Engineer: The target is the bacterial chromosome partitioning protein ParA: MIRIAIANQKGGVGKTTTAINLATALAACGRRCLLIDLDPQGNASTGLGVKTADRQYSSYDVMMGDATLDEAVSSTMIPGLDILPATVDLSGAEVELVEHTDRAHKLQKALALEEARWDVCLIDCPPSLGMLTINALVAADSILVPLQCEFFALEGLSQLLQTVERIQQRFNSSLSILGVALTMYDRRNRLTEQVAEDVRSCLSGLVFETVIPRNVRLSEAPSHGLPALIYDHRCTGSEAYMSLARELLARLPAEELAA

The starting nanobody, numbered sequentially along the chain, is: QVQLQESGGGLVQPGGSLRLSCAASGFTFSKYLMNWVRQAPEKGLEWVSAISGMGRLTYYKDSVKGRFTVSRDNAKNTLYLQMNSLKPEDAAQYYCAKWNTSNGRITLYRGQGTQVTVSS

Structure prediction before any mutation:
Amino acid sequence: MIRIAIANQKGGVGKTTTAINLATALAACGRRCLLIDLDPQGNASTGLGVKTADRQYSSYDVMMGDATLDEAVSSTMIPGLDILPATVDLSGAEVELVEHTDRAHKLQKALALEEARWDVCLIDCPPSLGMLTINALVAADSILVPLQCEFFALEGLSQLLQTVERIQQRFNSSLSILGVALTMYDRRNRLTEQVAEDVRSCLSGLVFETVIPRNVRLSEAPSHGLPALIYDHRCTGSEAYMSLARELLARLPAEELAA
Amino acid sequence: QVQLQESGGGLVQPGGSLRLSCAASGFTFSKYLMNWVRQAPEKGLEWVSAISGMGRLTYYKDSVKGRFTVSRDNAKNTLYLQMNSLKPEDAAQYYCAKWNTSNGRITLYRGQGTQVTVSS
Repeated sequence: MIRIAIANQKGGVGKTTTAINLATALAACGRRCLLIDLDPQGNASTGLGVKTADRQYSSYDVMMGDATLDEAVSSTMIPGLDILPATVDLSGAEVELVEHTDRAHKLQKALALEEARWDVCLIDCPPSLGMLTINALVAADSILVPLQCEFFALEGLSQLLQTVERIQQRFNSSLSILGVALTMYDRRNRLTEQVAEDVRSCLSGLVFETVIPRNVRLSEAPSHGLPALIYDHRCTGSEAYMSLARELLARLPAEELAA
Repeated sequence: QVQLQESGGGLVQPGGSLRLSCAASGFTFSKYLMNWVRQAPEKGLEWVSAISGMGRLTYYKDSVKGRFTVSRDNAKNTLYLQMNSLKPEDAAQYYCAKWNTSNGRITLYRGQGTQVTVSS
């Protein structure tokens, strides 16, 4: 199982939209996909139609050792996509984990006990660089960074990359950056194009060729509990996430996908 | 082989000004976005400003907008930071920095830094 953390500490950059729609697109490409929701807001869980009442066990329970991954995982309306849902209890985990000696390794250890039911695991991190995000980065093989091309993009990216370097040094020396996905892209906006050019020059070879356009259907779909591919499979946003999924798969080791 | 050398720091009163310089060598300066970052004793490394390779776009942290101006001279391979209306909160070791990527790894190259002290 290849583990990819989806991380950016800036809110509103399309992180959760990317988690939902990329997971759905990977399943549509024939991969068995697990989405782990590590955000206390639970927006990825809600966006895939998992009601709060149906979250008997959650990512909190798995991290704390109160449930196995098999007990807590739910199927979704998407064939080949399962979810480990989030609850507000994750807010308490940030504080609770500070007291634990293995506080950075809780998710890694929980996932190590699981059967290989999935080919790819996406971890939707909270918009922070706290203990939940640290757990995701320690457990992950690589990171996908959704980035909105706006005035503050470089500050947020700089902060995230410094955290990644610390995790690589202290906890997970094999952690790599899979890539940066430019989100909410508006090619008519001159600032967007200029920021994108600067990001590509800084991170040569890491920025995905596929860009995710600004698209009303992407913003509407979560209120219906549906990924965009189900809500409107022909919209530019849905087509973009299919293209991103194919480009992502091309970056992964072929032997890990064949398992 | 990449070398970055900062200068121009010093002691200044609140409301005063300083101009930092960074001499760059060992790479094609005009191809790279350049950054200013700073570090105060109680805080980690803080990003301050950036400028695109050809100088077309500048970027600033909110707390320094309107007070700091980043610029570059590609003919001299030099990065500048003009700091006006300095506050005690701006006191830090200032570095110019360049991000490099290699084989899915990202490194931050920076110089030795120059100290900015703001006191009355």

Analyst: All structures and effects on binding here are computed, and none is measured.

Engineer: Is the T101I mutant, in CDR3, predicted to be a stronger binder?

Analyst: No, a weaker one, so the starting design stays. The binder's T101 rests against target L203 and L206. Isoleucine might seem a natural partner for those leucines, but the mutant has no reliably modelled pose. Its bulkier branched side chain may fit poorly against this target loop.

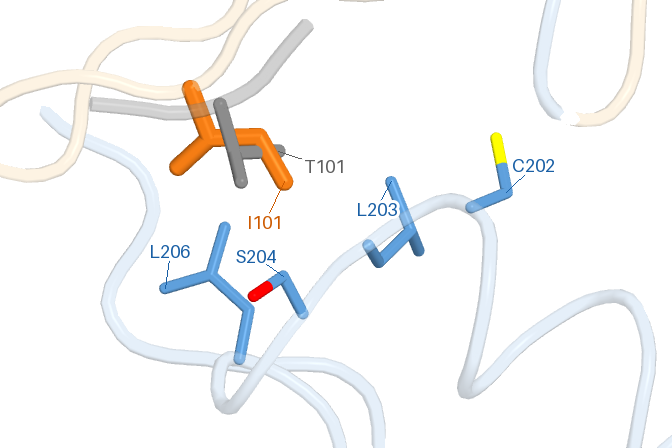
T101I is shown with target C202, L203, S204 and L206, with the old side chain gray, the new one orange and target residues blue. Dashes in these pictures mark polar contacts in a single prediction; some don't hold up in repeat predictions, and the text doesn't count them.

Engineer: In which direction does L57R, in CDR2, shift predicted affinity?

Analyst: Upward, and this mutant becomes the running best. Leucine lies against target L191, Q194 and V195. Arginine keeps the Q194 contact, reaches D198 and forms salt bridges with E197 and D198. A long, positively charged side chain probably suits this acidic stretch of target helix better than a purely hydrophobic one.

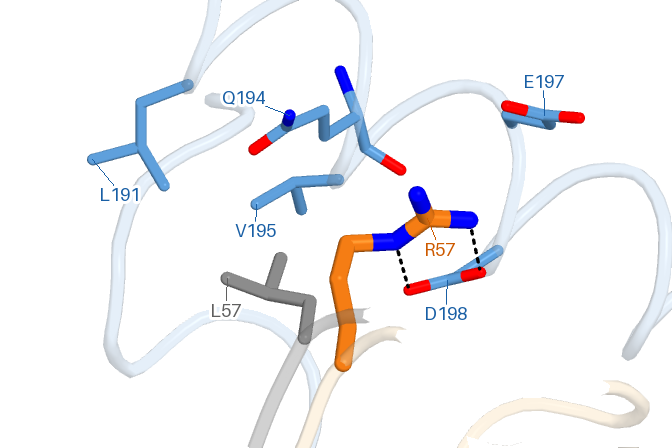
L57R is shown with target L191, Q194, V195, E197 and D198.

Engineer: Is L33N, in CDR1, an improvement over the running best?

Analyst: No, it's predicted to be a large step backward, so leucine stays. The binder's L33 sits against target D198 and C202, while the asparagine mutant cannot be placed with confidence. A shorter, polar amide probably fails to supply the nonpolar surface that leucine presents to this helix.

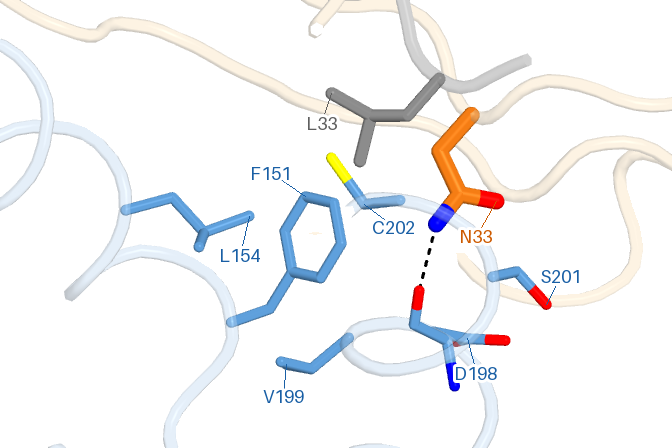
L33N is shown with target residues including L154, D198 and C202.

Engineer: Is the I106V mutant, in CDR3, expected to bind more strongly?

Analyst: Yes, and it joins L57R in the running best. Isoleucine touches target L161, I177 and L206, whereas valine keeps L161 and I177 and gives up L206. That loss doesn't itself explain a gain, but a side chain shorter by one carbon may settle more comfortably into this hydrophobic patch.

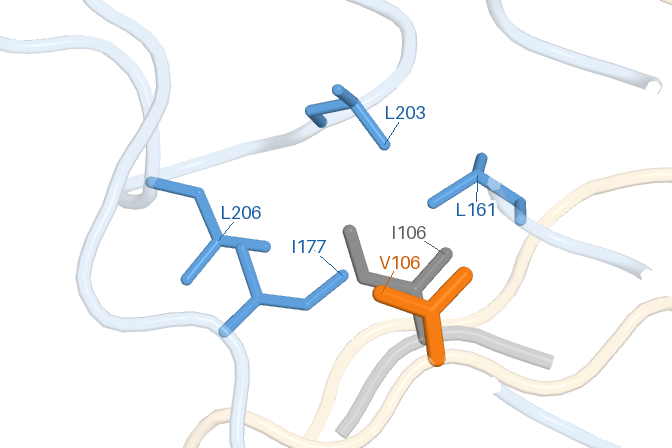
I106V is shown with target L161, I177, L203 and L206.

Engineer: Which way does Y59F, in CDR2, move predicted affinity?

Analyst: Sharply downward, so tyrosine stays. The binder's Y59 lies against target L154 and D198 and hydrogen bonds to D198. Phenylalanine keeps the ring but lacks the hydroxyl, and no dependable pose emerges. That suggests the bond to the aspartate is an important anchor.

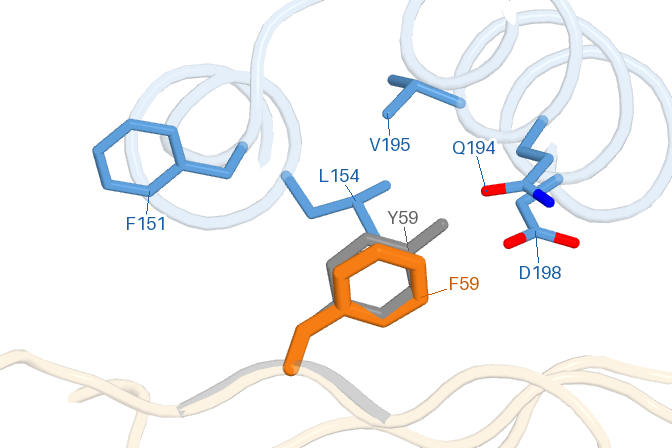
Y59F is laid onto the earlier design's pose, near target F151, L154 and D198.

Engineer: Does L33R improve on the running best?

Analyst: No, predicted binding is far worse, and it is dropped. In the running best, L33 leans on target D198. Arginine could in principle pair with that aspartate, yet the mutant has no trustworthy pose. Unlike binder position 57, this site may have no room for a long, charged group.

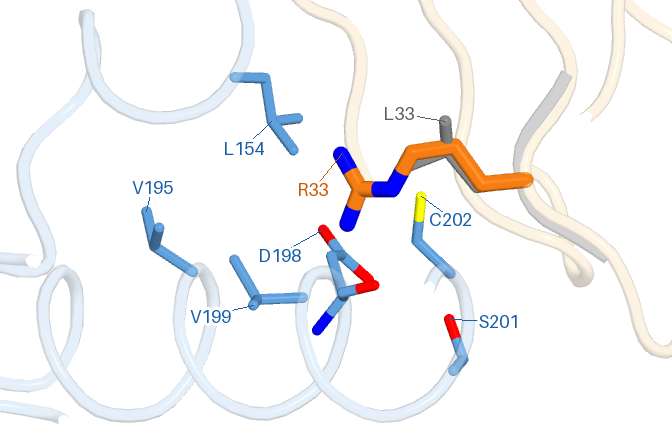
L33R is laid onto the earlier design's pose, near target L154, D198 and C202.

Engineer: Is the T101A mutant a stronger binder?

Analyst: No, it's predicted to bind about as well, so threonine stays. In the running best, T101 touches target L203 and L206 and hydrogen bonds to the backbone of S204. Alanine loses the bond but still meets both leucines. Elsewhere, binder L33 gains contact with target C202, and binder V106 with target L203, which may compensate.

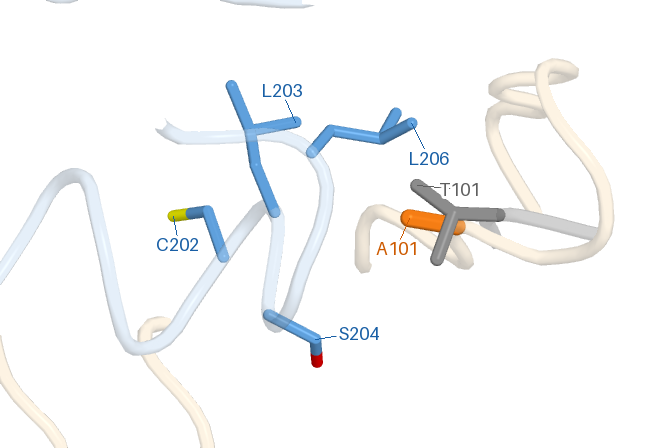
T101A is shown with target C202, L203, S204 and L206.

Engineer: What shift in affinity is expected from V106L?

Analyst: A downward one, so valine stays. Leucine keeps target L161 but trades I177 for L203, and the pose shifts. Binder L33 and W47 pick up target F151, and W47 also meets target F152. Meanwhile W47 leaves target S158, binder Y59 leaves target L154, and binder R57 loses its salt bridge to target E197. Leucine's longer, differently branched shape seems to disturb the wider interface.

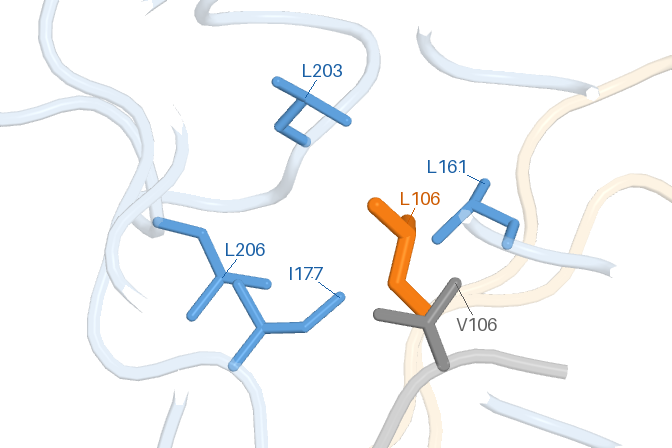
V106L is shown with target L161, I177, L203 and L206.

Engineer: Is L33K an improvement for binding the target?

Analyst: No, the prediction is a major setback, and leucine remains. Where leucine rests on target D198, lysine gives no reliable pose. Together with asparagine and arginine, this suggests that the position needs nonpolar packing, even with an acidic residue beside it.

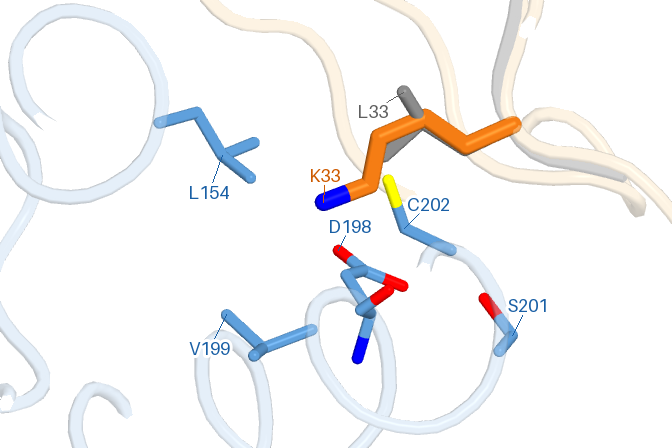
L33K is laid onto the earlier design's pose, near target L154, D198 and C202.

Engineer: Does the T101H mutant bind more strongly?

Analyst: No, its computed binding is about the same, and threonine is kept. Histidine preserves the hydrogen bond to the target's S204 backbone and the contact with L206. It loses target L203, which binder V106 now touches. Since both alanine and histidine are tolerated, isoleucine's trouble is probably more about shape than size alone.

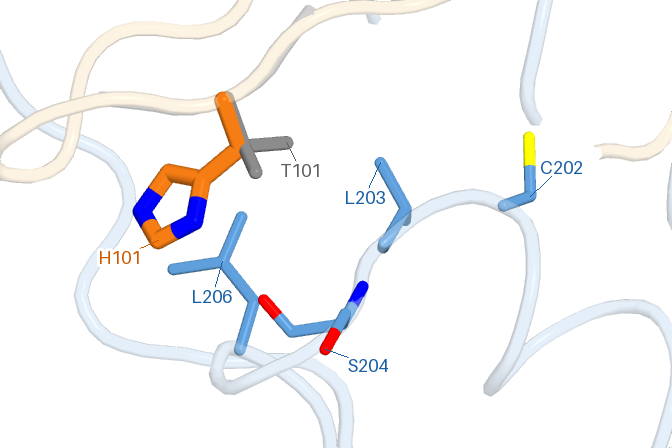
T101H is shown with target C202, L203, S204 and L206.

Engineer: Predict the direction in which S52R, in CDR2, shifts affinity.

Analyst: Steeply downward in the prediction, so serine stays. The binder's S52 only grazes target D198, and the arginine mutant cannot be positioned reliably. The nearby acidic residues look inviting for a positive charge, but such a large side chain may crowd the interface.

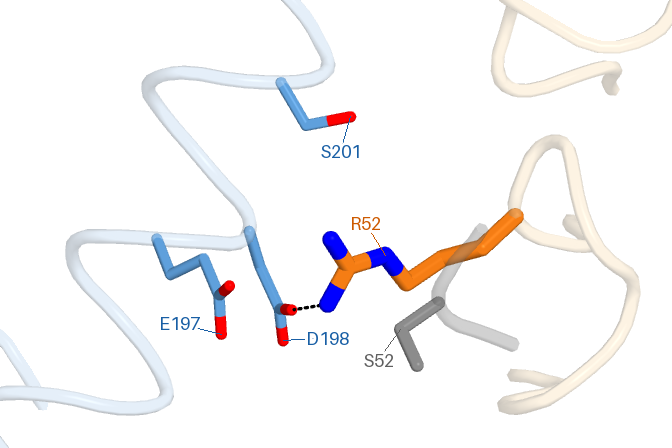
S52R is shown with target E197, D198 and S201.

Engineer: Is G53A, also in CDR2, better than the running best?

Analyst: Yes, it's a predicted improvement, carried forward with L57R/I106V. Neither glycine nor alanine makes a lasting contact with the target, so the contacts don't explain the result. Alanine restricts backbone flexibility and might steady the loop that carries the binder's R57.

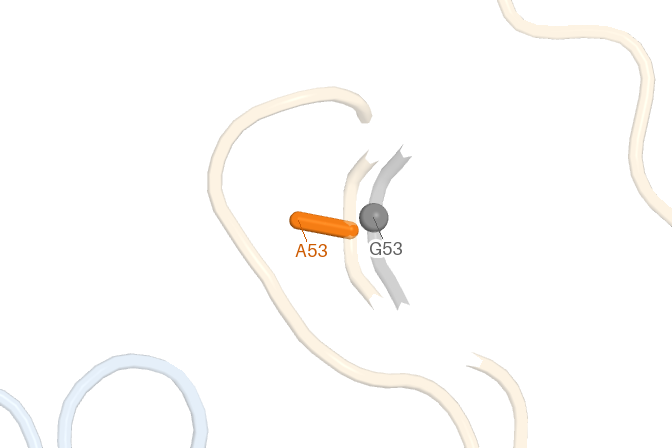
G53A is shown with no target residue close enough to be drawn.

Engineer: Is the Y32T mutant, in CDR1, a stronger binder?

Analyst: No, it's modelled as binding about equally well, so tyrosine stays. The binder's Y32 just brushes target S201, and threonine has no persistent target contact. The aromatic ring apparently contributes little to the interface.

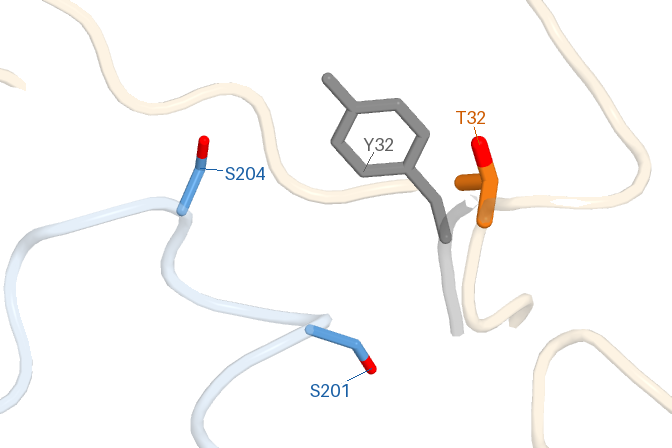
Y32T is shown with target S201 and S204.

Engineer: Which way is affinity expected to go with R105E, in CDR3?

Analyst: Far downward, so arginine is retained. The binder's R105 lies along target Q168 and hydrogen bonds to the backbone of S173, while glutamate holds no stable contact. It is shorter, oppositely charged and unable to donate a hydrogen bond to a backbone carbonyl, any of which could contribute.

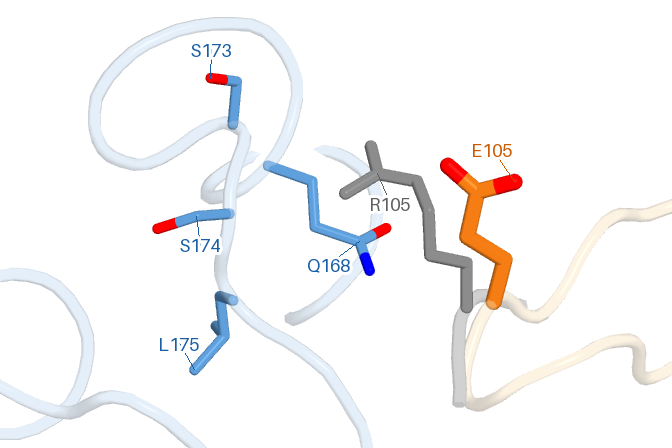
R105E is shown with target Q168, S173, S174 and L175.

Engineer: Does Y59K improve on the running best?

Analyst: No, predicted binding falls a long way, and tyrosine stays. Tyrosine meets target L154 and hydrogen bonds to D198, but the lysine mutant has no convincing pose. With Y59F, this suggests that the site favors a hydroxyl held in place by a rigid ring, which a flexible, charged chain doesn't reproduce.

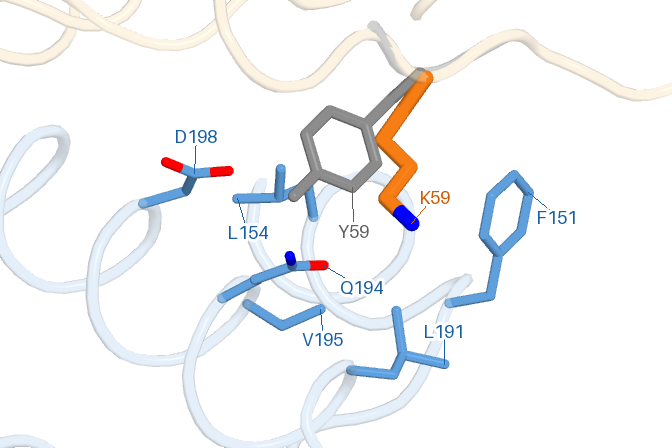
Y59K is laid onto the earlier design's pose, near target L154, Q194 and D198.

Engineer: With I106V and G53A now present, does L33N make a stronger binder?

Analyst: No, it's again predicted to be much weaker, so leucine is kept. Here the binder's L33 touches target L154, D198 and C202. Asparagine instead hydrogen bonds to the backbone of D198. That bond apparently cannot repay the lost packing and the cost of removing water from an amide.

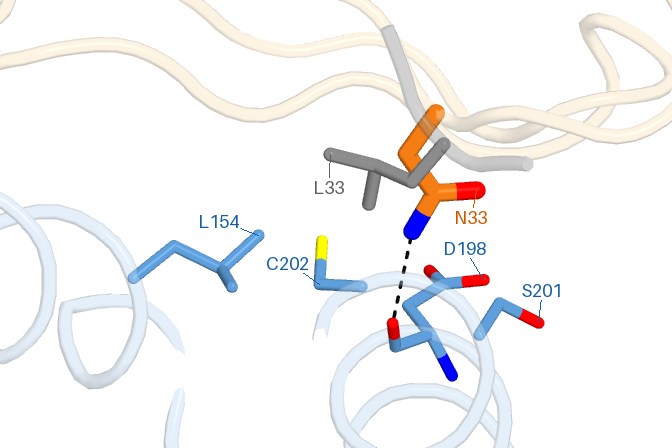
L33N is shown with target L154, D198, S201 and C202.

Engineer: In which direction does N103G, in CDR3, shift predicted affinity?

Analyst: Upward, making it the running best. Asparagine and glycine both only skim target S176, but the binder's V106 gains a backbone hydrogen bond to target Q168. Glycine allows backbone angles that other residues disfavor, which may let CDR3 settle closer to the target.

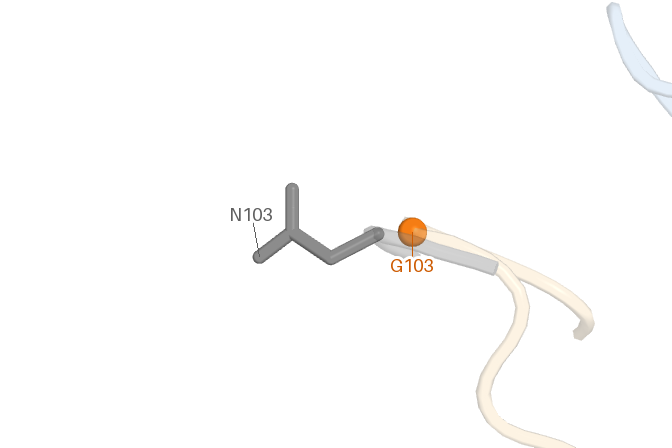
N103G is shown with no target residue close enough to be drawn.

Engineer: Which design is best overall?

Analyst: The G53A/L57R/N103G/I106V mutant, which has a confidently modelled interface and is predicted to bind far better than the start. Its sequence is: QVQLQESGGGLVQPGGSLRLSCAASGFTFSKYLMNWVRQAPEKGLEWVSAISAMGRRTYYKDSVKGRFTVSRDNAKNTLYLQMNSLKPEDAAQYYCAKWNTSGGRVTLYRGQGTQVTVSS

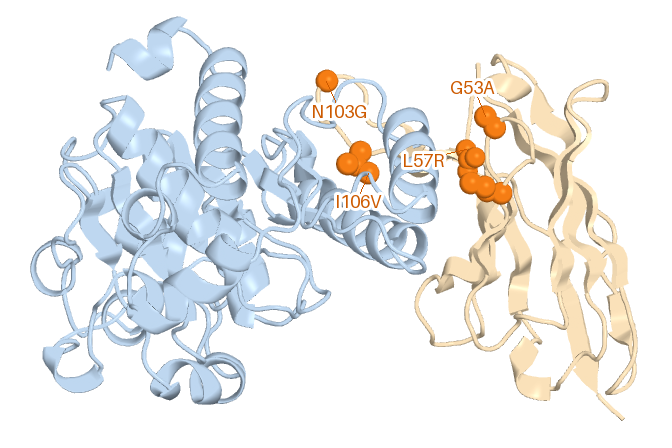
The whole final complex is shown with the target pale blue, the binder pale orange and the side chains that differ from the start as orange spheres.

Engineer: What does this target want from a binder?

Analyst: Around target D198, the predictions favor nonpolar leucine at binder position 33, tyrosine with its hydroxyl at 59, and arginine at 57 to pair with target E197 and D198. In CDR3, they favor compact valine at 106 against target L161, V164, E165 and I177, and arginine at 105 reaching the target's S173 backbone. Alanine at binder position 53 and glycine at 103 also help, perhaps through loop shape.

Other modelled contacts are untested by replacement. Binder W99 meets target S158, L161, Q162 and C202, and binder G104 pairs backbone to backbone with target I177. From the framework, W47 and K61 engage target E155, and L45 touches target Q162.

The predictions argue against polar or positively charged side chains at binder position 33, arginine at 52, loss of tyrosine at 59, isoleucine at 101, glutamate at 105 and leucine at 106. Position 32 tolerates threonine, and 101 tolerates alanine or histidine. Added positive charge near the target's acidic helix is favored only at 57 among the sites tried, so proximity to an acidic residue is a poor guide on its own.